Client: My target is arsenate reductase: MLKVYAYQGCSTCKNALKWLKAQGIAHQEIAIRETPPTVPELRSMLAAKGDDLRPLFNTSGQDYRALGMKDKLPAMSTDEALAMLAENGNLVKRPFALDETAGVHLVGFKEKEWAAALKR

The starting nanobody is: QVQLVESGGGMVQPGGSLRLSCAASGFTVSDYWMSWVRRAPGKGPEWVSSILRTGGITLYADSVKGRFTISRDNAKNTLYLQMNSLKPEDTALYYCAKNGGGFPDGKVDWGQGTQVTVSS

Co-folded model of the target and the binder:
Amino acid sequence: MLKVYAYQGCSTCKNALKWLKAQGIAHQEIAIRETPPTVPELRSMLAAKGDDLRPLFNTSGQDYRALGMKDKLPAMSTDEALAMLAENGNLVKRPFALDETAGVHLVGFKEKEWAAALKR
Amino acid sequence: QVQLVESGGGMVQPGGSLRLSCAASGFTVSDYWMSWVRRAPGKGPEWVSSILRTGGITLYADSVKGRFTISRDNAKNTLYLQMNSLKPEDTALYYCAKNGGGFPDGKVDWGQGTQVTVSS
Repeated sequence: MLKVYAYQGCSTCKNALKWLKAQGIAHQEIAIRETPPTVPELRSMLAAKGDDLRPLFNTSGQDYRALGMKDKLPAMSTDEALAMLAENGNLVKRPFALDETAGVHLVGFKEKEWAAALKR
Repeated sequence: QVQLVESGGGMVQPGGSLRLSCAASGFTVSDYWMSWVRRAPGKGPEWVSSILRTGGITLYADSVKGRFTISRDNAKNTLYLQMNSLKPEDTALYYCAKNGGGFPDGKVDWGQGTQVTVSS
């Protein structure tokens, strides 16, 4: 079953959830700010994104800017970066969606990408 | 009720050291990403350091890296900032904060701060 970590105050998340309902795609919604993705889930997403940490981060967010993450992230170890994401859901790119059994790994909502991954 | 009480500030010559304390009540420090933030005269808040819930991971602003050390004592529910090799530009009102390393979305859990003044 697809897990979708999302924030109700985010329009991109709302669009993704609305699209999933319209397509009849079963999913579990998780409040990302209260329950960020776990380190194993983040690691799985990282691998799916070619071991590139940047796509996992909400680079337009206030927390990302305040911590100076643009300058820090290139020198940060993977373990440190994933721990940060698991402890601060505001840093995680959202919606963050995965289904390990189906091999689905999605961050951010792009309708064509989601349709291709989830077999519209 | 969440309360944070900072102490340990004072006047010190350049090159000197101070140890700041932040006594917390109403929550358990080790359950949260905790931060030190400072406000220099006439300036807005500047993030200084954070310690993650996973206590082996610490983060520092470039301006203090190598000179400042964040730590906590879970038995005393207290956050610390050891400040070495102090410079005049470190002069500020120092606050501890209960949050995930970001800055407030309009709600702030800070104490009144402790003043650090570095001058000859």

How does it sit?

Consultant: All structures and binding effects here are computed predictions, not experimental findings. Numbering is sequential along each chain.

The binder covers a mostly helical patch. Its CDR1 Trp33 lies against target Leu67, Met84, Glu87, Asn88 and Leu91. In CDR2, Leu52 meets target Ala83, Met84 and Glu87, while Arg53 and Thr54 hydrogen-bond to that glutamate. Framework Trp47 and the CDR3 loop add further contacts.

Client: Does binding survive the binder replacements Asp105→Glu and Lys107→Phe intact?

Consultant: Yes, predicted binding is about the same, so the starting design stays. CDR3 loses Asp105's salt bridge to target Arg33, but its Phe103 gains a backbone hydrogen bond to target Asp63, perhaps compensating. Neither residue at 107 makes lasting contact.

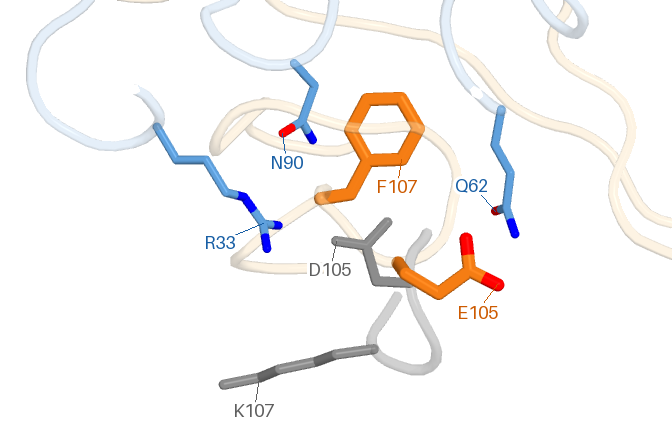
Asp105→Glu and Lys107→Phe near target Arg33 and Gln62, with old side chains gray, new ones orange and target residues blue. Each close-up shows one of several predicted models, with close polar atoms joined by dashes; some don't hold up in repeat predictions, and the text doesn't count them.

Client: If Arg53→Leu and Ile57→Gly were made, would binding suffer?

Consultant: Yes, predicted binding suffers badly, with no reliable pose. These CDR2 residues originally rest against target Glu87 and Glu80, respectively, and losing either contact could be responsible.

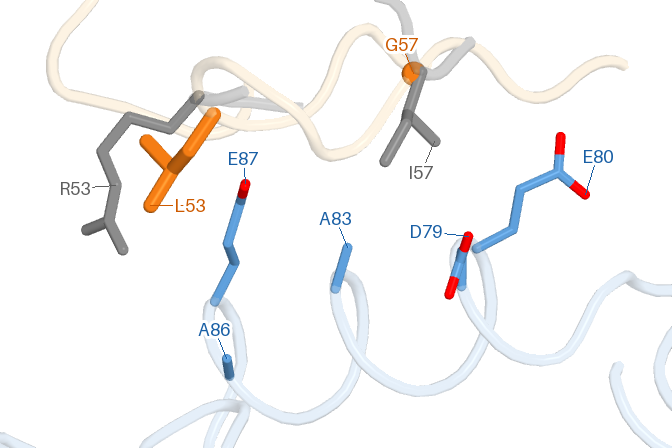
Arg53→Leu and Ile57→Gly overlaid on the earlier pose, near target Glu80 and Glu87.

Client: Does the variant with Thr28→Ala and Trp33→Phe show enhanced affinity?

Consultant: No, modelled affinity is greatly diminished, and the placement is uncertain. Binder Thr28 has no stable contact, so I suspect the smaller ring cannot fill Trp33's central site.

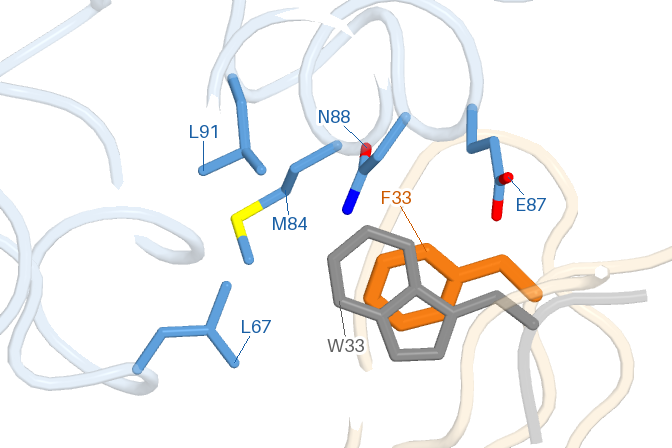
Trp33→Phe among target Leu67, Met84 and Leu91.

Client: Should Arg53→Leu with Phe103→Trp be considered a gain-of-binding variant?

Consultant: No, it loses heavily in predicted binding and has no dependable pose. Leucine may suit target Glu87 less than arginine does, or tryptophan may crowd CDR3's contact with target Ala66.

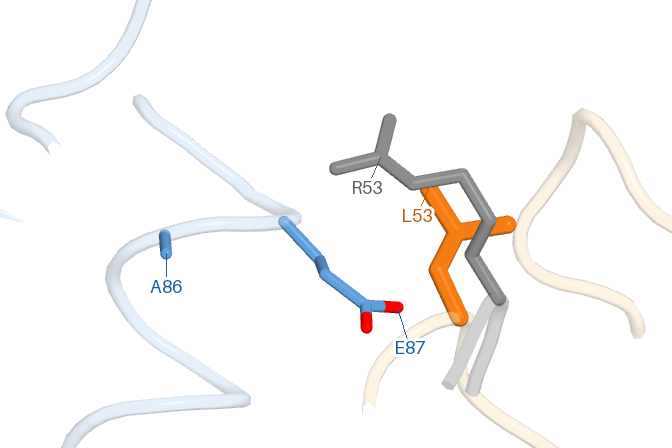
Arg53→Leu overlaid on the earlier pose, beside target Ala86 and Glu87.

Client: Does binding survive Leu52→Phe, Arg53→Lys and Ile57→Asn?

Consultant: No, it is predicted to weaken sharply, leaving no trustworthy pose. All three alter CDR2 along the target helix from Glu80 to Glu87. Extra bulk at 52 or polarity at 57 may spoil the fit.

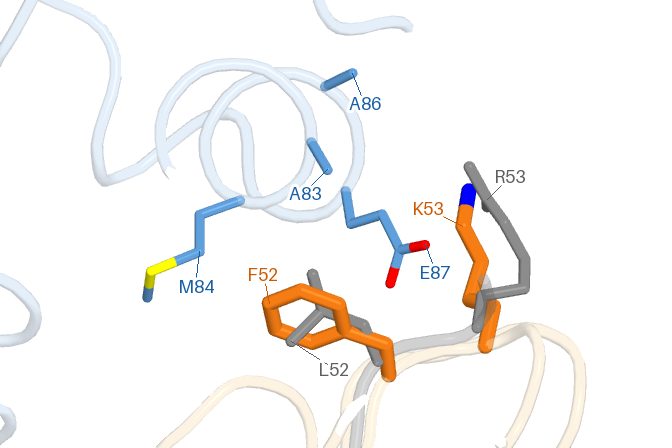
Leu52→Phe and Arg53→Lys near target Ala83, Met84 and Glu87.

Client: Would binding suffer with Asp105→Leu?

Consultant: No, predicted binding actually improves, making this the best design so far. Leucine gives up the salt bridge to target Arg33 and finds no lasting contact. Removing CDR3's negative charge beside target Asp63 plausibly outweighs that loss.

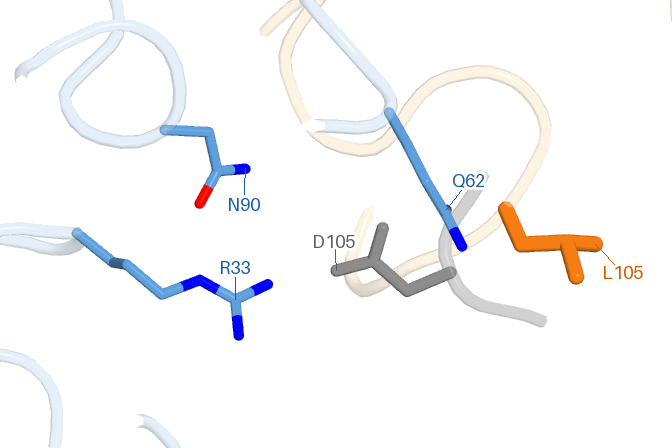
Asp105→Leu near target Arg33, Gln62 and Asn90.

Client: Do Ile57→Phe and Leu105→Met enhance affinity over that design?

Consultant: Yes, computed affinity is enhanced, and both carry forward. Binder Phe57 extends isoleucine's contact with target Glu80 to Asp79 and Ala83, while Met105 remains unengaged. The broader ring probably helps, although binder Asp62 now approaches the like-charged target Asp71.

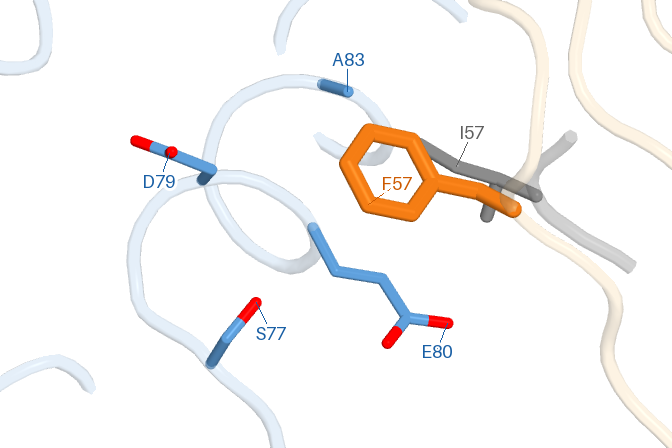
Ile57→Phe beside target Asp79, Glu80 and Ala83.

Client: Do Leu52→Lys, Gly101→Arg and Gly102→Tyr make a gain-of-binding variant?

Consultant: No, the predicted loss is large, with no settled pose. Lysine puts a charge into the greasy contact with target Met84. The CDR3 glycines only graze target Asn88 and Asp63, but may leave little room for bulk.

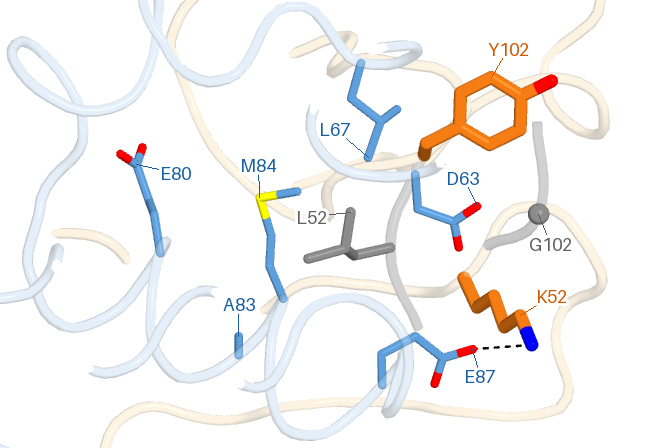
Leu52→Lys and Gly102→Tyr with target Asp63, Met84 and Glu87.

Client: Does binding stay intact with Thr58→Tyr, Leu59→Asp and Gly101→Gln?

Consultant: No, modelled binding weakens greatly, and the pose is unresolved. Binder Thr58 and Gly101 only skim the target, whereas Leu59 leans on target Met84. Charging that hydrophobic contact is my main suspect.

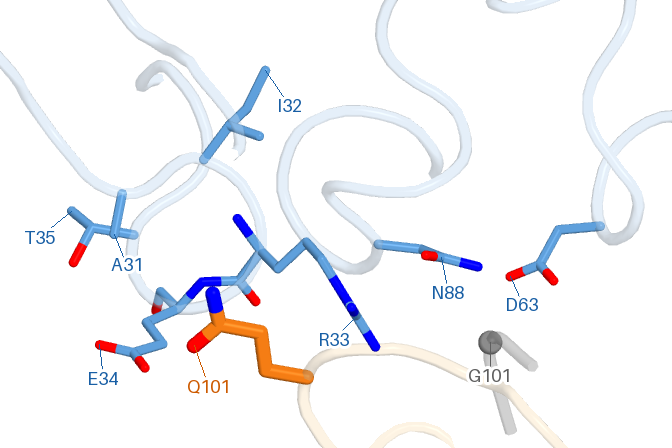
Gly101→Gln overlaid on the earlier pose, near target Arg33, Asp63 and Asn88.

Client: If Leu52→Asp and Arg53→Asn were made, would binding suffer?

Consultant: Yes, severely, according to the prediction, which offers no reliable pose. CDR2 trades a hydrophobic residue for an acid and loses a positive charge, both probably unwelcome beside target Glu87.

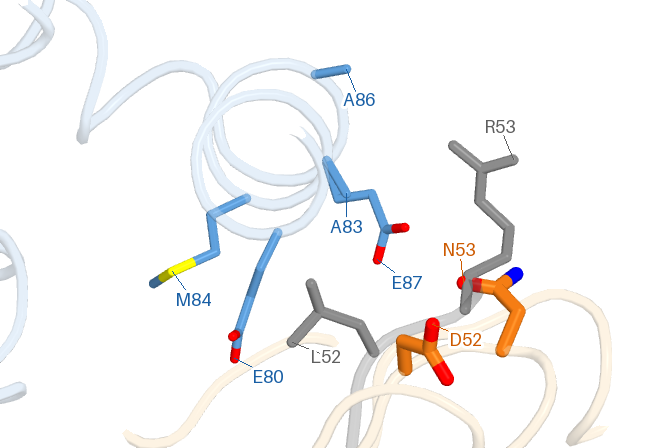
Leu52→Asp and Arg53→Asn overlaid on the earlier pose, near target Met84 and Glu87.

Client: Does Arg53→Lys with Pro104→Leu enhance affinity over the best design so far?

Consultant: Yes, expected affinity rises, and both are kept. Binder Lys53 retains the backbone hydrogen bond to target Glu87 without arginine's packing. Unlike proline, Leu104 brushes target Asp63 and Ala66. These contacts do not clearly explain the gain.

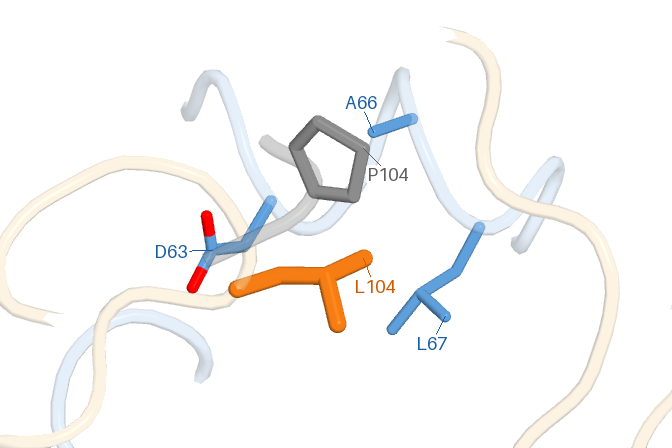
Pro104→Leu near target Asp63, Ala66 and Leu67.

Client: Should Gly55→Arg, Phe103→Pro and Lys107→Tyr count as a gain in binding?

Consultant: Yes, a predicted gain, and all three carry forward. Where glycine had no steady partner, CDR2's Arg55 forms a salt bridge with target Asp79. In CDR3, Pro103 replaces glancing contacts with a backbone hydrogen bond to target Asn90, and Met105 now engages target Asp63 and Leu67. Binder Tyr107 loses lysine's faint touch on target Arg33, and Trp47 leaves target Lys72. No single replacement can take the credit.

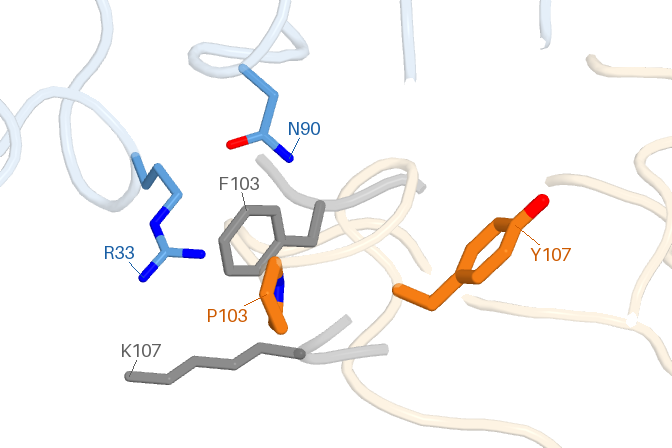
Phe103→Pro and Lys107→Tyr near target Arg33 and Asn90, with the old binder overlaid on the new pose.

Client: Does binding survive Leu104→Asp and Met105→Glu intact?

Consultant: No, predicted binding falls steeply. Binder Glu105 gains a salt bridge to target Arg33 but abandons methionine's contacts with Asp63 and Leu67. Binder Asp104 probably repels target Asp63, and Gly102 loses its backbone hydrogen bond to target Asn90.

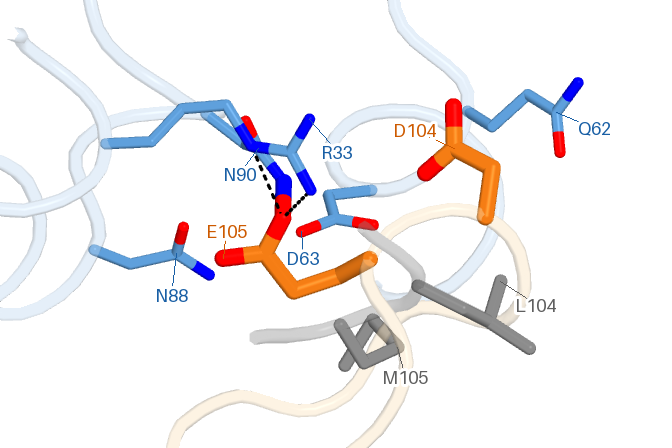
Leu104→Asp and Met105→Glu near target Arg33 and Asp63, with the old binder overlaid on the new pose.

Client: Would Leu52→His alone hurt binding?

Consultant: Yes, modelled binding suffers greatly, with no convincing pose. The stiffer, more polar ring probably cannot reproduce leucine's fit against target Ala83, Met84 and Glu87.

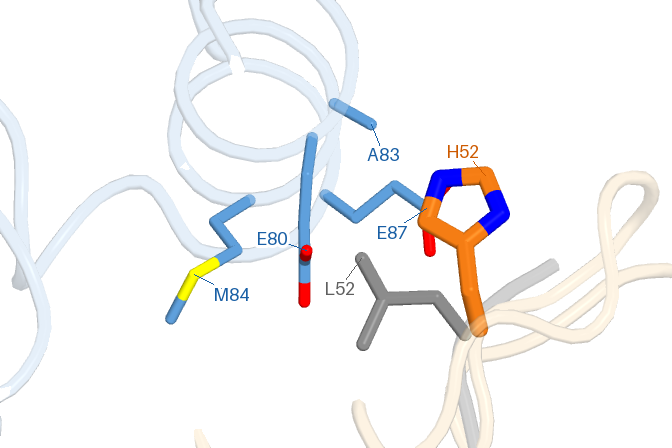
Leu52→His overlaid on the earlier pose, beside target Ala83, Met84 and Glu87.

Client: Does the variant with Pro103→Asn and Met105→His show enhanced affinity?

Consultant: No, predicted affinity is diminished. CDR3 loses these positions' backbone hydrogen bonds to target Asn90 and Asp63. Histidine meets target Gln62 instead of Asp63 and Leu67, apparently a poor trade.

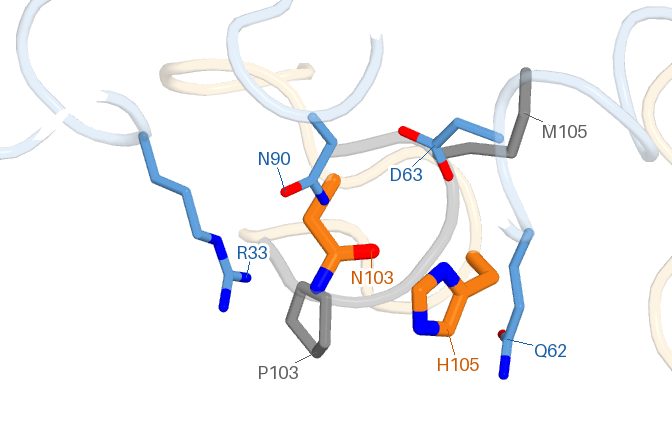
Pro103→Asn and Met105→His near target Gln62, Asp63 and Asn90, with the old binder overlaid on the new pose.

Client: Is Phe57→Arg a gain-of-binding variant?

Consultant: No, computed binding drops sharply, and no clear pose emerges. Although target Asp79 and Glu80 are acidic, this spot beside Ala83 seems to reward a broad hydrophobic face over an opposite charge.

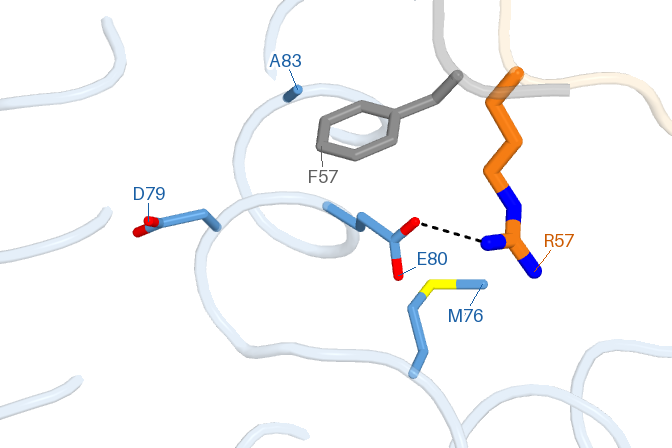
Phe57→Arg near target Asp79, Glu80 and Ala83.

Client: Does binding withstand Leu52→Phe, Leu59→Phe and Leu104→Asp?

Consultant: No, it is predicted to weaken greatly. Both rings retain the leucines' partners, and new salt bridges form, including binder Asp104 to target Arg33. But the pose shifts, and binder Lys53 and Thr54 lose their backbone hydrogen bonds to target Glu87. The added bulk may displace CDR2.

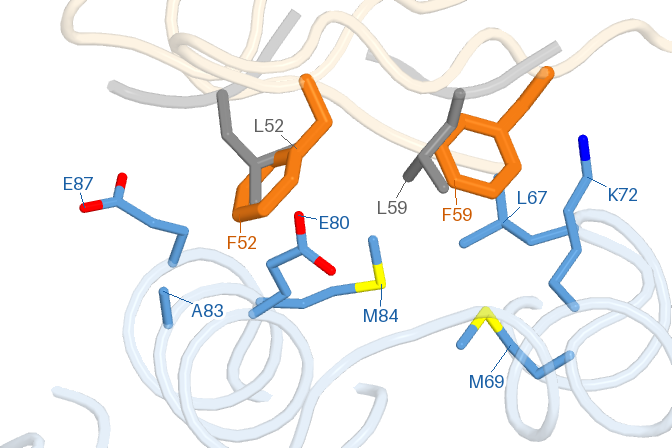
Leu52→Phe and Leu59→Phe near target Leu67, Lys72, Met84 and Glu87.

Client: If Lys53→Arg and Arg55→Gly were made, would binding suffer?

Consultant: Yes, predicted binding suffers badly. Binder Arg53 regains its packing against target Glu87, but Gly55 cannot bridge to target Asp79, and Met105 stops resting on target Asp63. The missing salt bridge is the likeliest cause, though it is not isolated.

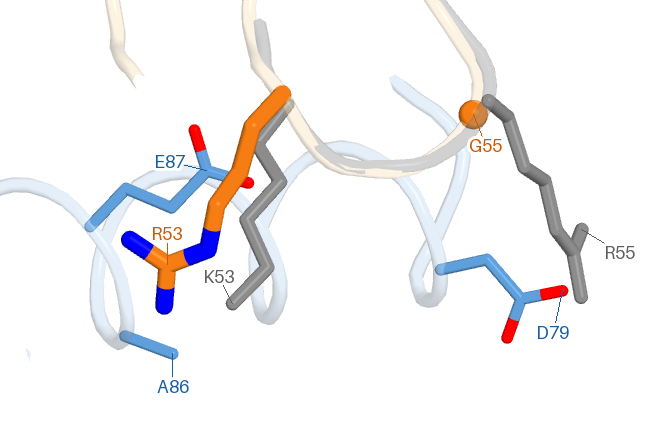
Lys53→Arg and Arg55→Gly near target Asp79 and Glu87.

Client: Which design is best overall?

Consultant: The one carrying Arg53→Lys, Gly55→Arg, Ile57→Phe, Phe103→Pro, Pro104→Leu, Asp105→Met and Lys107→Tyr. It is predicted to bind far better than the start, with a confidently modelled interface.

Its sequence is: QVQLVESGGGMVQPGGSLRLSCAASGFTVSDYWMSWVRRAPGKGPEWVSSILKTRGFTLYADSVKGRFTISRDNAKNTLYLQMNSLKPEDTALYYCAKNGGGPLMGYVDWGQGTQVTVSS

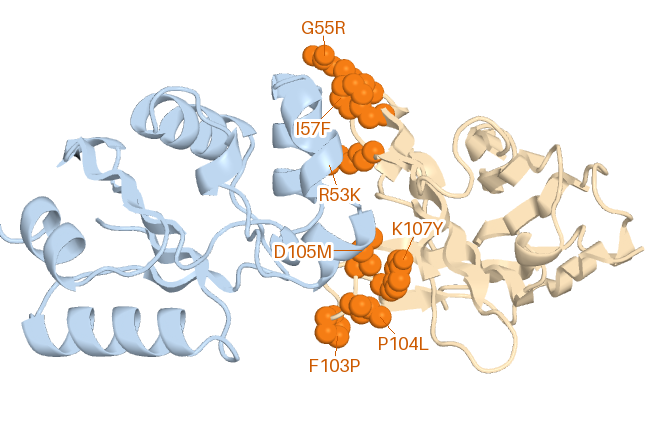
The final complex, with the target pale blue, the binder pale orange and side chains that differ from the start as orange spheres.

Client: What does this target want from a binder?

Consultant: The predictions favor a hydrophobic core of binder Trp33, Leu52 and Leu59 around target Met84, with Lys53 and Thr54 hydrogen-bonding to target Glu87. Nearby, they favor a positive side chain at binder 55 for target Asp79 and an aromatic one at 57. In CDR3, they favor Gly102 and Pro103 making backbone hydrogen bonds to target Asn90, and a flexible, uncharged Met105 against target Asp63 and Leu67.

They argue against histidine at binder 52 and arginine at 57. Less certainly, since the replacements come in combinations, they discourage shrinking Trp33, enlarging or charging the core leucines, and placing acids near target Asp63, even when that buys a salt bridge to target Arg33.